Mutating a minibinder against a Synechococcaceae hydrolase

The target is an alpha/beta fold hydrolase from Synechococcaceae, or possibly one domain of it.

Target sequence: MNNAYLYLHGFASGPTSSKGVYLTEQMQALGLTLECLDFNIGGFESLTISRQVEQTLAAMGDQPATVIGSSLGGLTAAWAAERSRQVERLILLAPAFQFTHIMAQSLGTDALAAWEQTGSRPFFHYVEGRELNLDYSFWRDALSLDEQQLQRPLPTLIIHGRGDDVVPLDVSSTYAASRPWVELRSVTSDHSLSDQKQVIWELLQAFCDLVPAQP

Starting binder: MKITEKELEKLFNELEKALEKGDFKKASKIFDILEKHIDKIIAFYKKKLKSKDELDRIFAAWVLAMLYAIFGDLDFENQGKYFSIFKKLLEKR

All structures and binding effects here are predicted by computation; none is measured in a laboratory.

1. The starting binder is our first template, the design we mutate and compare against. We change its Phe24 to Leu and Lys87 to Ile. Phe24 rests on target Thr16, and Lys87 forms a salt bridge with target Glu131. Predicted binding is reduced, and the mutant has no reliable pose. Isoleucine cannot pair with glutamate, a plausible cost, though either mutation could be responsible.

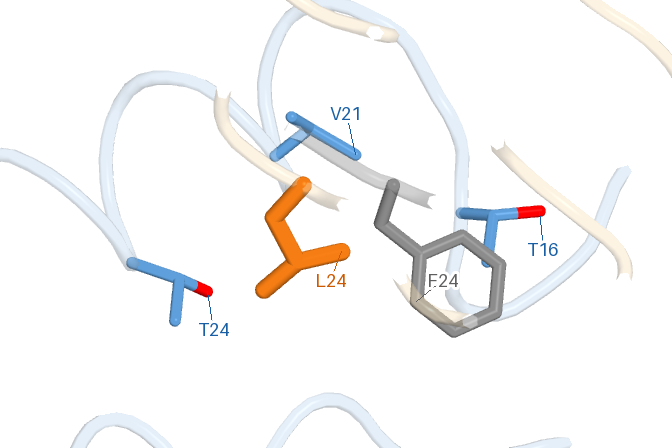
Phe24 to Leu near Thr16, Val21 and Thr24, with the old side chain gray, the new one orange and target residues blue. In every panel, a dashed line is a polar contact in that particular model; a bond that most other predictions lack is treated as absent in the text.

2. Next come Leu74 to Glu and Lys87 to Arg, the latter again at the salt bridge. Leu74, in a binder loop, lies against target Phe11 and Phe99 and makes a backbone hydrogen bond to target Ser106. This mutant is less likely to bind, by the model, and its placement is uncertain. Arginine keeps the positive charge, so suspicion falls on burying a carboxylate among aromatic rings.

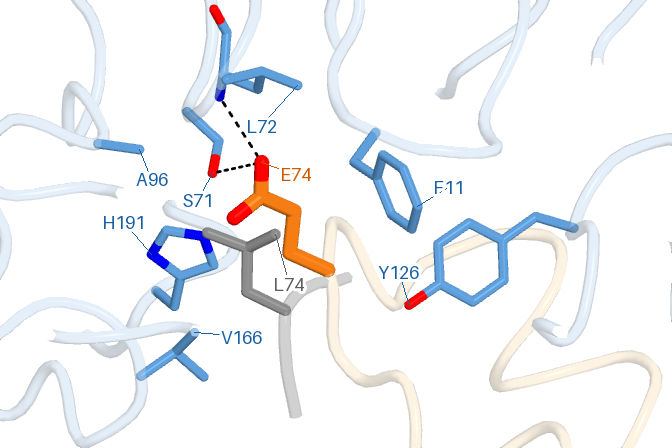
Leu74 to Glu, with target Phe11, Tyr126 and His191.

3. We try Leu74 to Phe at that same aromatic patch, with Glu35 to Arg. Glu35, in the binder's second helix, hydrogen-bonds to target Ser18, touches Ser194 and pairs with Lys197. The mutant is predicted to bind more weakly, with no dependable pose. Arginine may repel the target's lysine, or phenylalanine may crowd the patch.

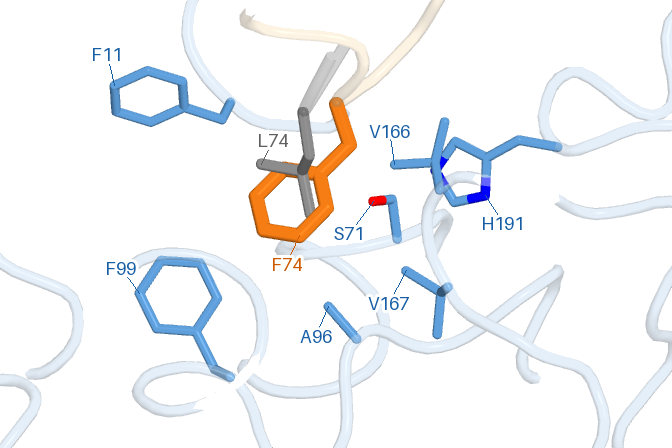
Leu74 to Phe, with target Phe11, Phe99 and Val166.

4. Now we make Leu19 to Asn and Lys25 to Gly. The old residues only graze the target, at Thr16 and Glu25 respectively. Predicted binding is essentially unchanged, and we keep the template. Asn19 hydrogen-bonds to Thr16, while Gly25 stays marginal. Binder Phe31 gains contact with target Tyr126, and binder Phe71 leaves target Ser192. A hydrogen bond at the rim probably earns little, since water offers the same.

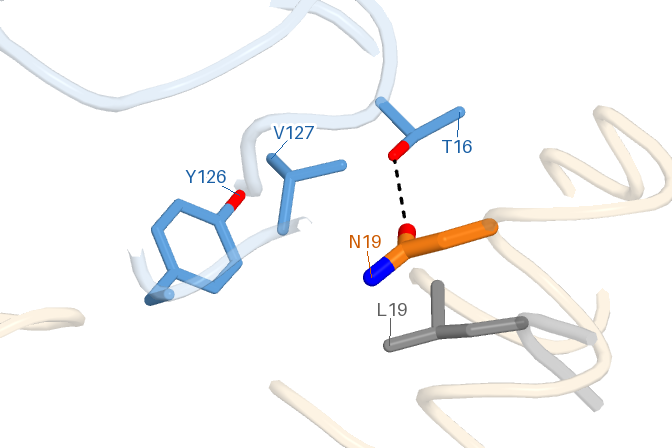
Leu19 to Asn, with target Thr16, Tyr126 and Val127.

5. Here the mutations are Lys10 to Ser and Phe76 to Tyr. Lys10 has no lasting target contact. Phe76 nestles among target Phe11, Met103, Leu107 and Phe123, with a backbone hydrogen bond to Ser106. Predicted binding is reduced, and no convincing complex emerges. The likelier cause is the added hydroxyl, which would suit this greasy pocket poorly.

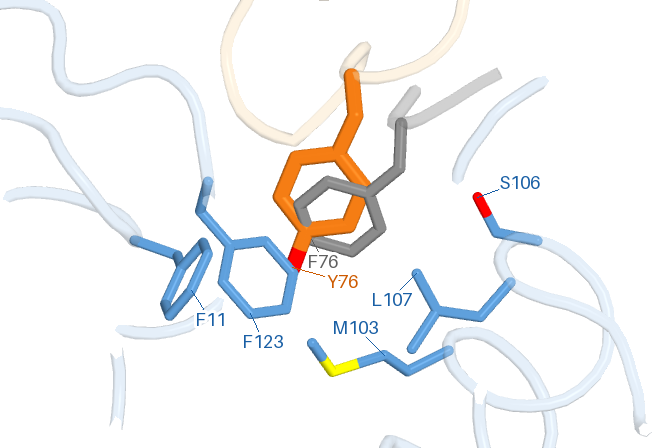
Phe76 to Tyr, with target Phe11, Met103, Leu107 and Phe123.

6. We pair His37 to Asn with Trp62 to Tyr. His37 makes no steady contact, and Trp62, in the third helix, just brushes target Gly129. By the model, this mutant is more likely to bind, and it becomes the template. Tyr62 lies against target Phe124 and Gly129 and hydrogen-bonds to the Gly129 backbone. Asn37 remains uninvolved, and the salt bridge from binder Asp32 to target Lys197 disappears. Engaging the Gly129 backbone may help, though the two mutations are not tested apart.

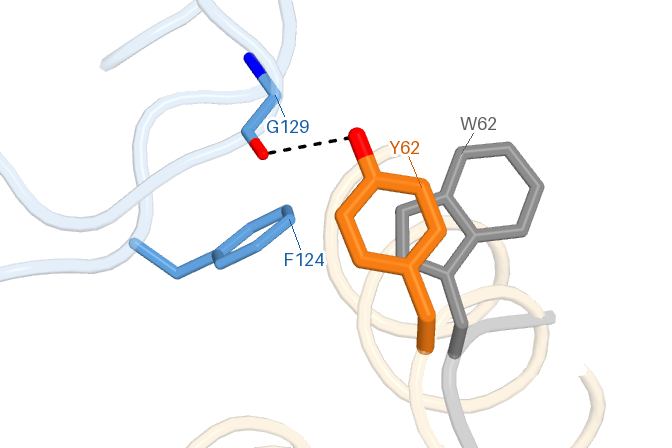
Trp62 to Tyr, with target Phe124 and Gly129.

7. Ser28 to Ala comes with Phe76 to Trp. Ser28 lightly touches target Val21, Tyr22, Glu25 and Lys197, while Phe76 occupies the hydrophobic pocket. The mutant is predicted to bind much more weakly and cannot be placed with confidence. The indole may be too large for the pocket, although losing the serine hydroxyl could contribute.

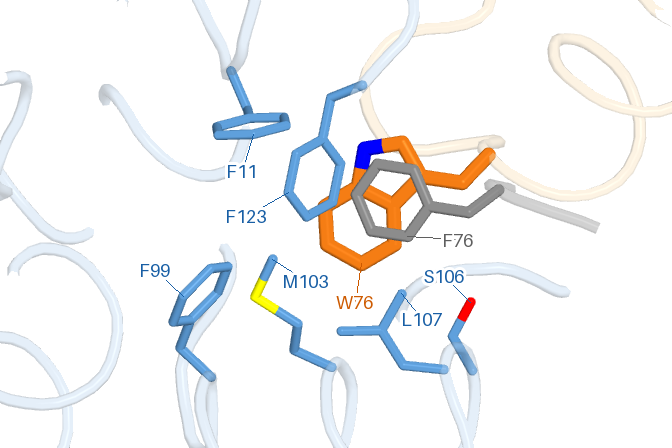
Phe76 to Trp, with target Phe11, Met103, Leu107 and Phe123.

8. Consider Phe83 to Tyr on its own. This residue, in the fourth helix, leans on target Phe124 and Glu131. Predicted binding is improved, so we carry Tyr83 forward. Its partners are the same, and the contacts do not explain the gain. Perhaps the hydroxyl suits the polar surroundings of Glu131 while the ring preserves the packing.

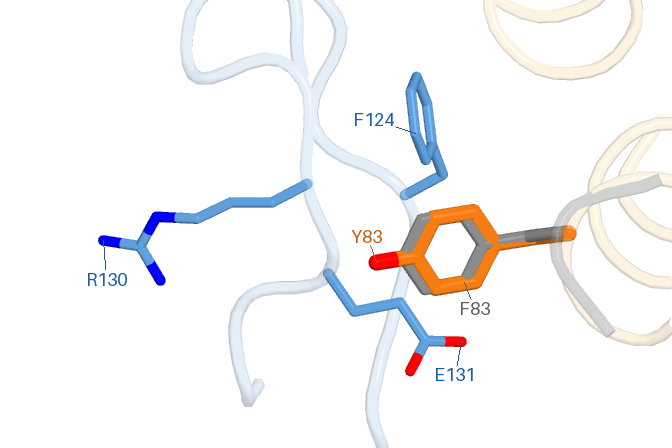
Phe83 to Tyr, with target Phe124, Arg130 and Glu131.

9. We turn to Leu19 to Asp and Ala65 to Ser. In this template Leu19 rests on target Thr16, and Ala65 skims target Phe124. The model finds the mutant less likely to bind. Asp19 touches and hydrogen-bonds to Thr16, and Ser65 stays peripheral. Binder Ser28 and Asp73 gain packing on target Val21 and His191 respectively, but binder Tyr62 loses its packing on Phe124 and Gly129. That loss may outweigh the gains.

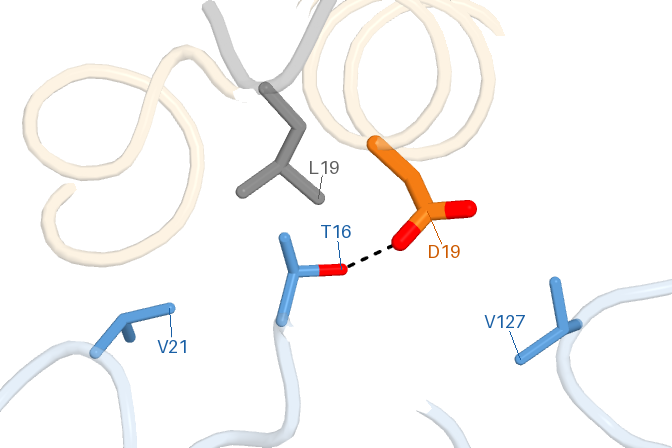
Leu19 to Asp, with target Thr16, Val21 and Val127.

10. Take Phe24 to Val with Ile70 to Ala. Phe24 now covers target Thr16, Val21 and Thr24, and Ile70 meets target Tyr126. The mutant is predicted to bind more tightly and replaces the template. Val24 sits against target Thr24 and Glu25, and Ala70 still reaches Tyr126. Binder Asp73 gains packing and a hydrogen bond to the backbone of target Phe11, and binder Phe76 adds packing on target Ser106. Trimming one or both side chains may let the loop settle deeper.

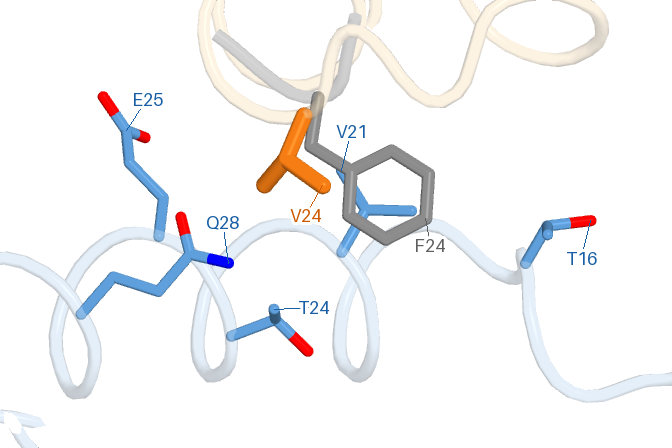
Phe24 to Val, with target Val21, Thr24 and Glu25.

11. We change Asp75 to Gln and Phe76 to Gln. Asp75, in the loop, has only glancing contact with target Ser106 and Val166, whereas Phe76 fills the pocket. Predicted binding is sharply reduced, leaving no trustworthy pose. An amide would be a poor substitute for a buried ring, but removing the aspartate may matter too.

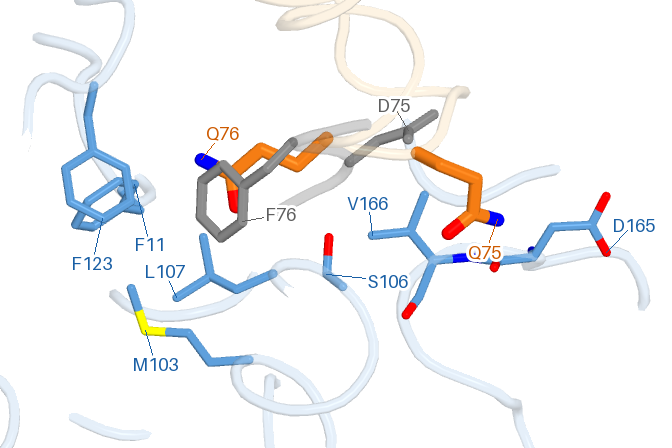
Asp75 to Gln and Phe76 to Gln, overlaid on the template's pose, with target Phe11, Ser106, Phe123 and Val166.

12. Next are Phe71 to Gln and Lys87 to Leu. Phe71 lies on target Ser192, and Lys87 pairs with target Glu131. This mutant is far less likely to bind, by the model. Gln71 only brushes target Asp190, His191 and Ser192, and Leu87 hardly reaches Glu131. Binder Asp32 regains its bridge to target Lys197, but binder Val24 and Ser28 let go of target Glu25, and binder Phe31 of target Ser17. Weakening both mutated sites may shift the whole binder.

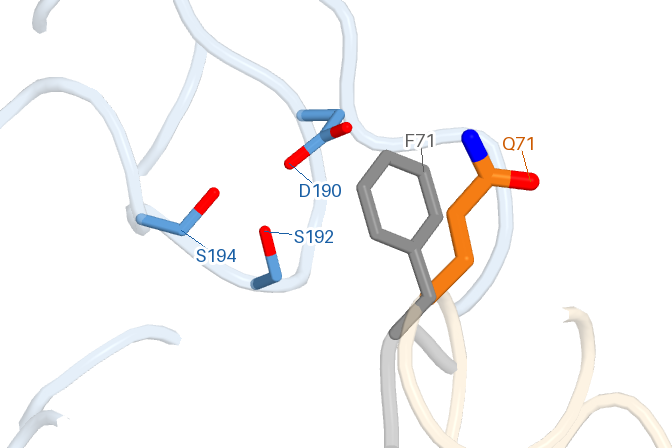
Phe71 to Gln, with target Asp190, Ser192 and Ser194.

13. Now we make Asp75 to Leu alone, at the loop residue that grazes target Ser106 and Val166. Predicted binding is greatly reduced, and the pose becomes unreliable. Such faint contacts do not explain the loss. Aspartate may shape the loop or help start the following helix, which could also bear on mutant 11.

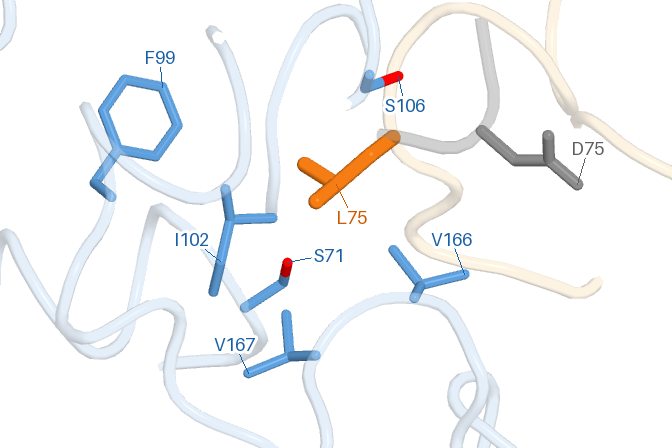
Asp75 to Leu, with target Phe99, Ser106 and Val166.

14. We combine Ser28 to Phe with Glu77 to Leu. Ser28 now hydrogen-bonds to target Glu25, and Glu77 sits at the fringe of target Ser106. The model predicts much weaker binding and finds no secure pose. Phenylalanine cannot make that hydrogen bond and may collide with the target helix, though Leu77 could share the blame.

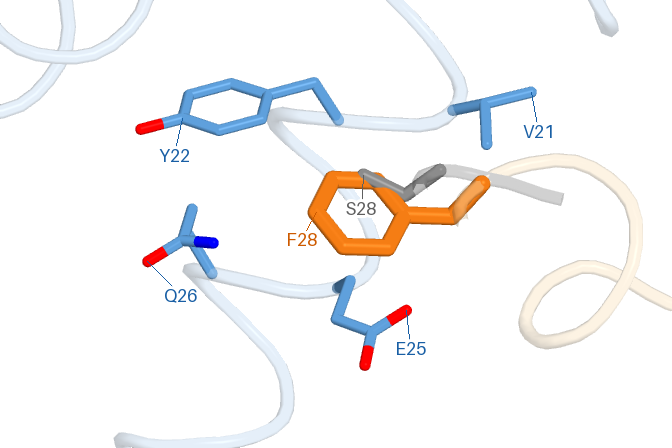
Ser28 to Phe, with target Val21, Tyr22 and Glu25.

15. We try Tyr62 to Trp, restoring the original residue, with Phe71 to Leu. Tyr62 touches target Phe124 and Gly129 and hydrogen-bonds to the Gly129 backbone; Phe71 rests on target Ser192. Predicted binding is improved, and both mutations stay. Trp62 keeps the packing and hydrogen bond at Gly129, while Leu71 forms a backbone-to-backbone hydrogen bond with Ser192. The smaller hydrophobic side chain may let the main chains approach, though neither mutation is isolated.

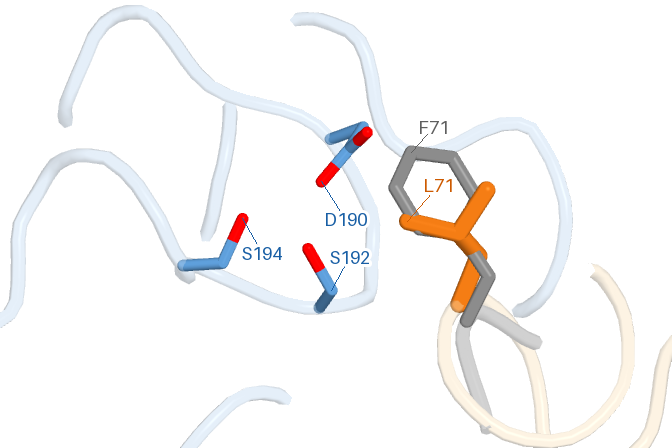
Phe71 to Leu, with target Asp190, Ser192 and Ser194.

Mutant 15 is the best design overall. It carries Phe24 to Val, His37 to Asn, Ile70 to Ala, Phe71 to Leu and Phe83 to Tyr. With a confidently modelled interface, it is predicted to bind much more tightly than the start.

Final binder: MKITEKELEKLFNELEKALEKGDVKKASKIFDILEKNIDKIIAFYKKKLKSKDELDRIFAAWVLAMLYAALGDLDFENQGKYYSIFKKLLEKR

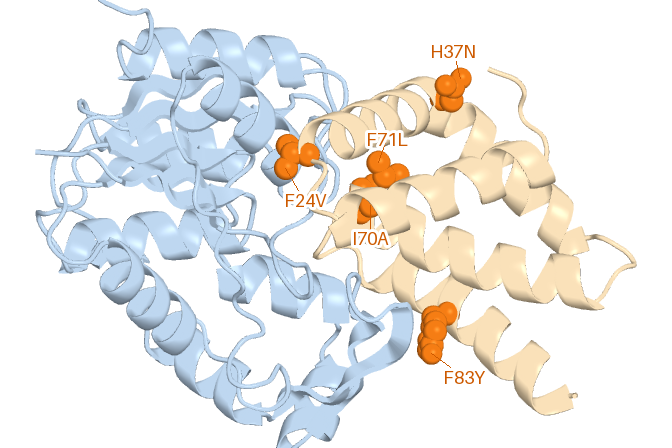
The final complex, with the target pale blue, the binder pale orange and side chains that differ from the start as orange spheres.

So what does this target want? The predictions favor binder Leu74 and Phe76 in the hydrophobic patch around target Phe11. They retain binder Asp73, hydrogen-bonded to target Ser71, His191 and the Phe11 backbone, and Asp75 despite its slight contact.

Against target Phe124 and Tyr126, they favor a nonpolar binder face of Ala65, Met66, Ala69 and Ala70. Beside it belong Tyr83 and an aromatic hydrogen-bond donor at 62, facing target Gly129. Binder Leu71 meets target Ser192, while compact Val24 and Ser28 meet target Glu25, and Phe31 covers target Ser17, Ser18 and Val21. Binder Glu35 and Lys87 supply opposite charges for target Lys197 and Glu131.

The predictions argue against leucine at binder position 75. More tentatively, because these mutations come in pairs, they discourage added polarity or bulk at 74 and 76, glutamine at 71, replacing Ser28, and disturbing either salt bridge.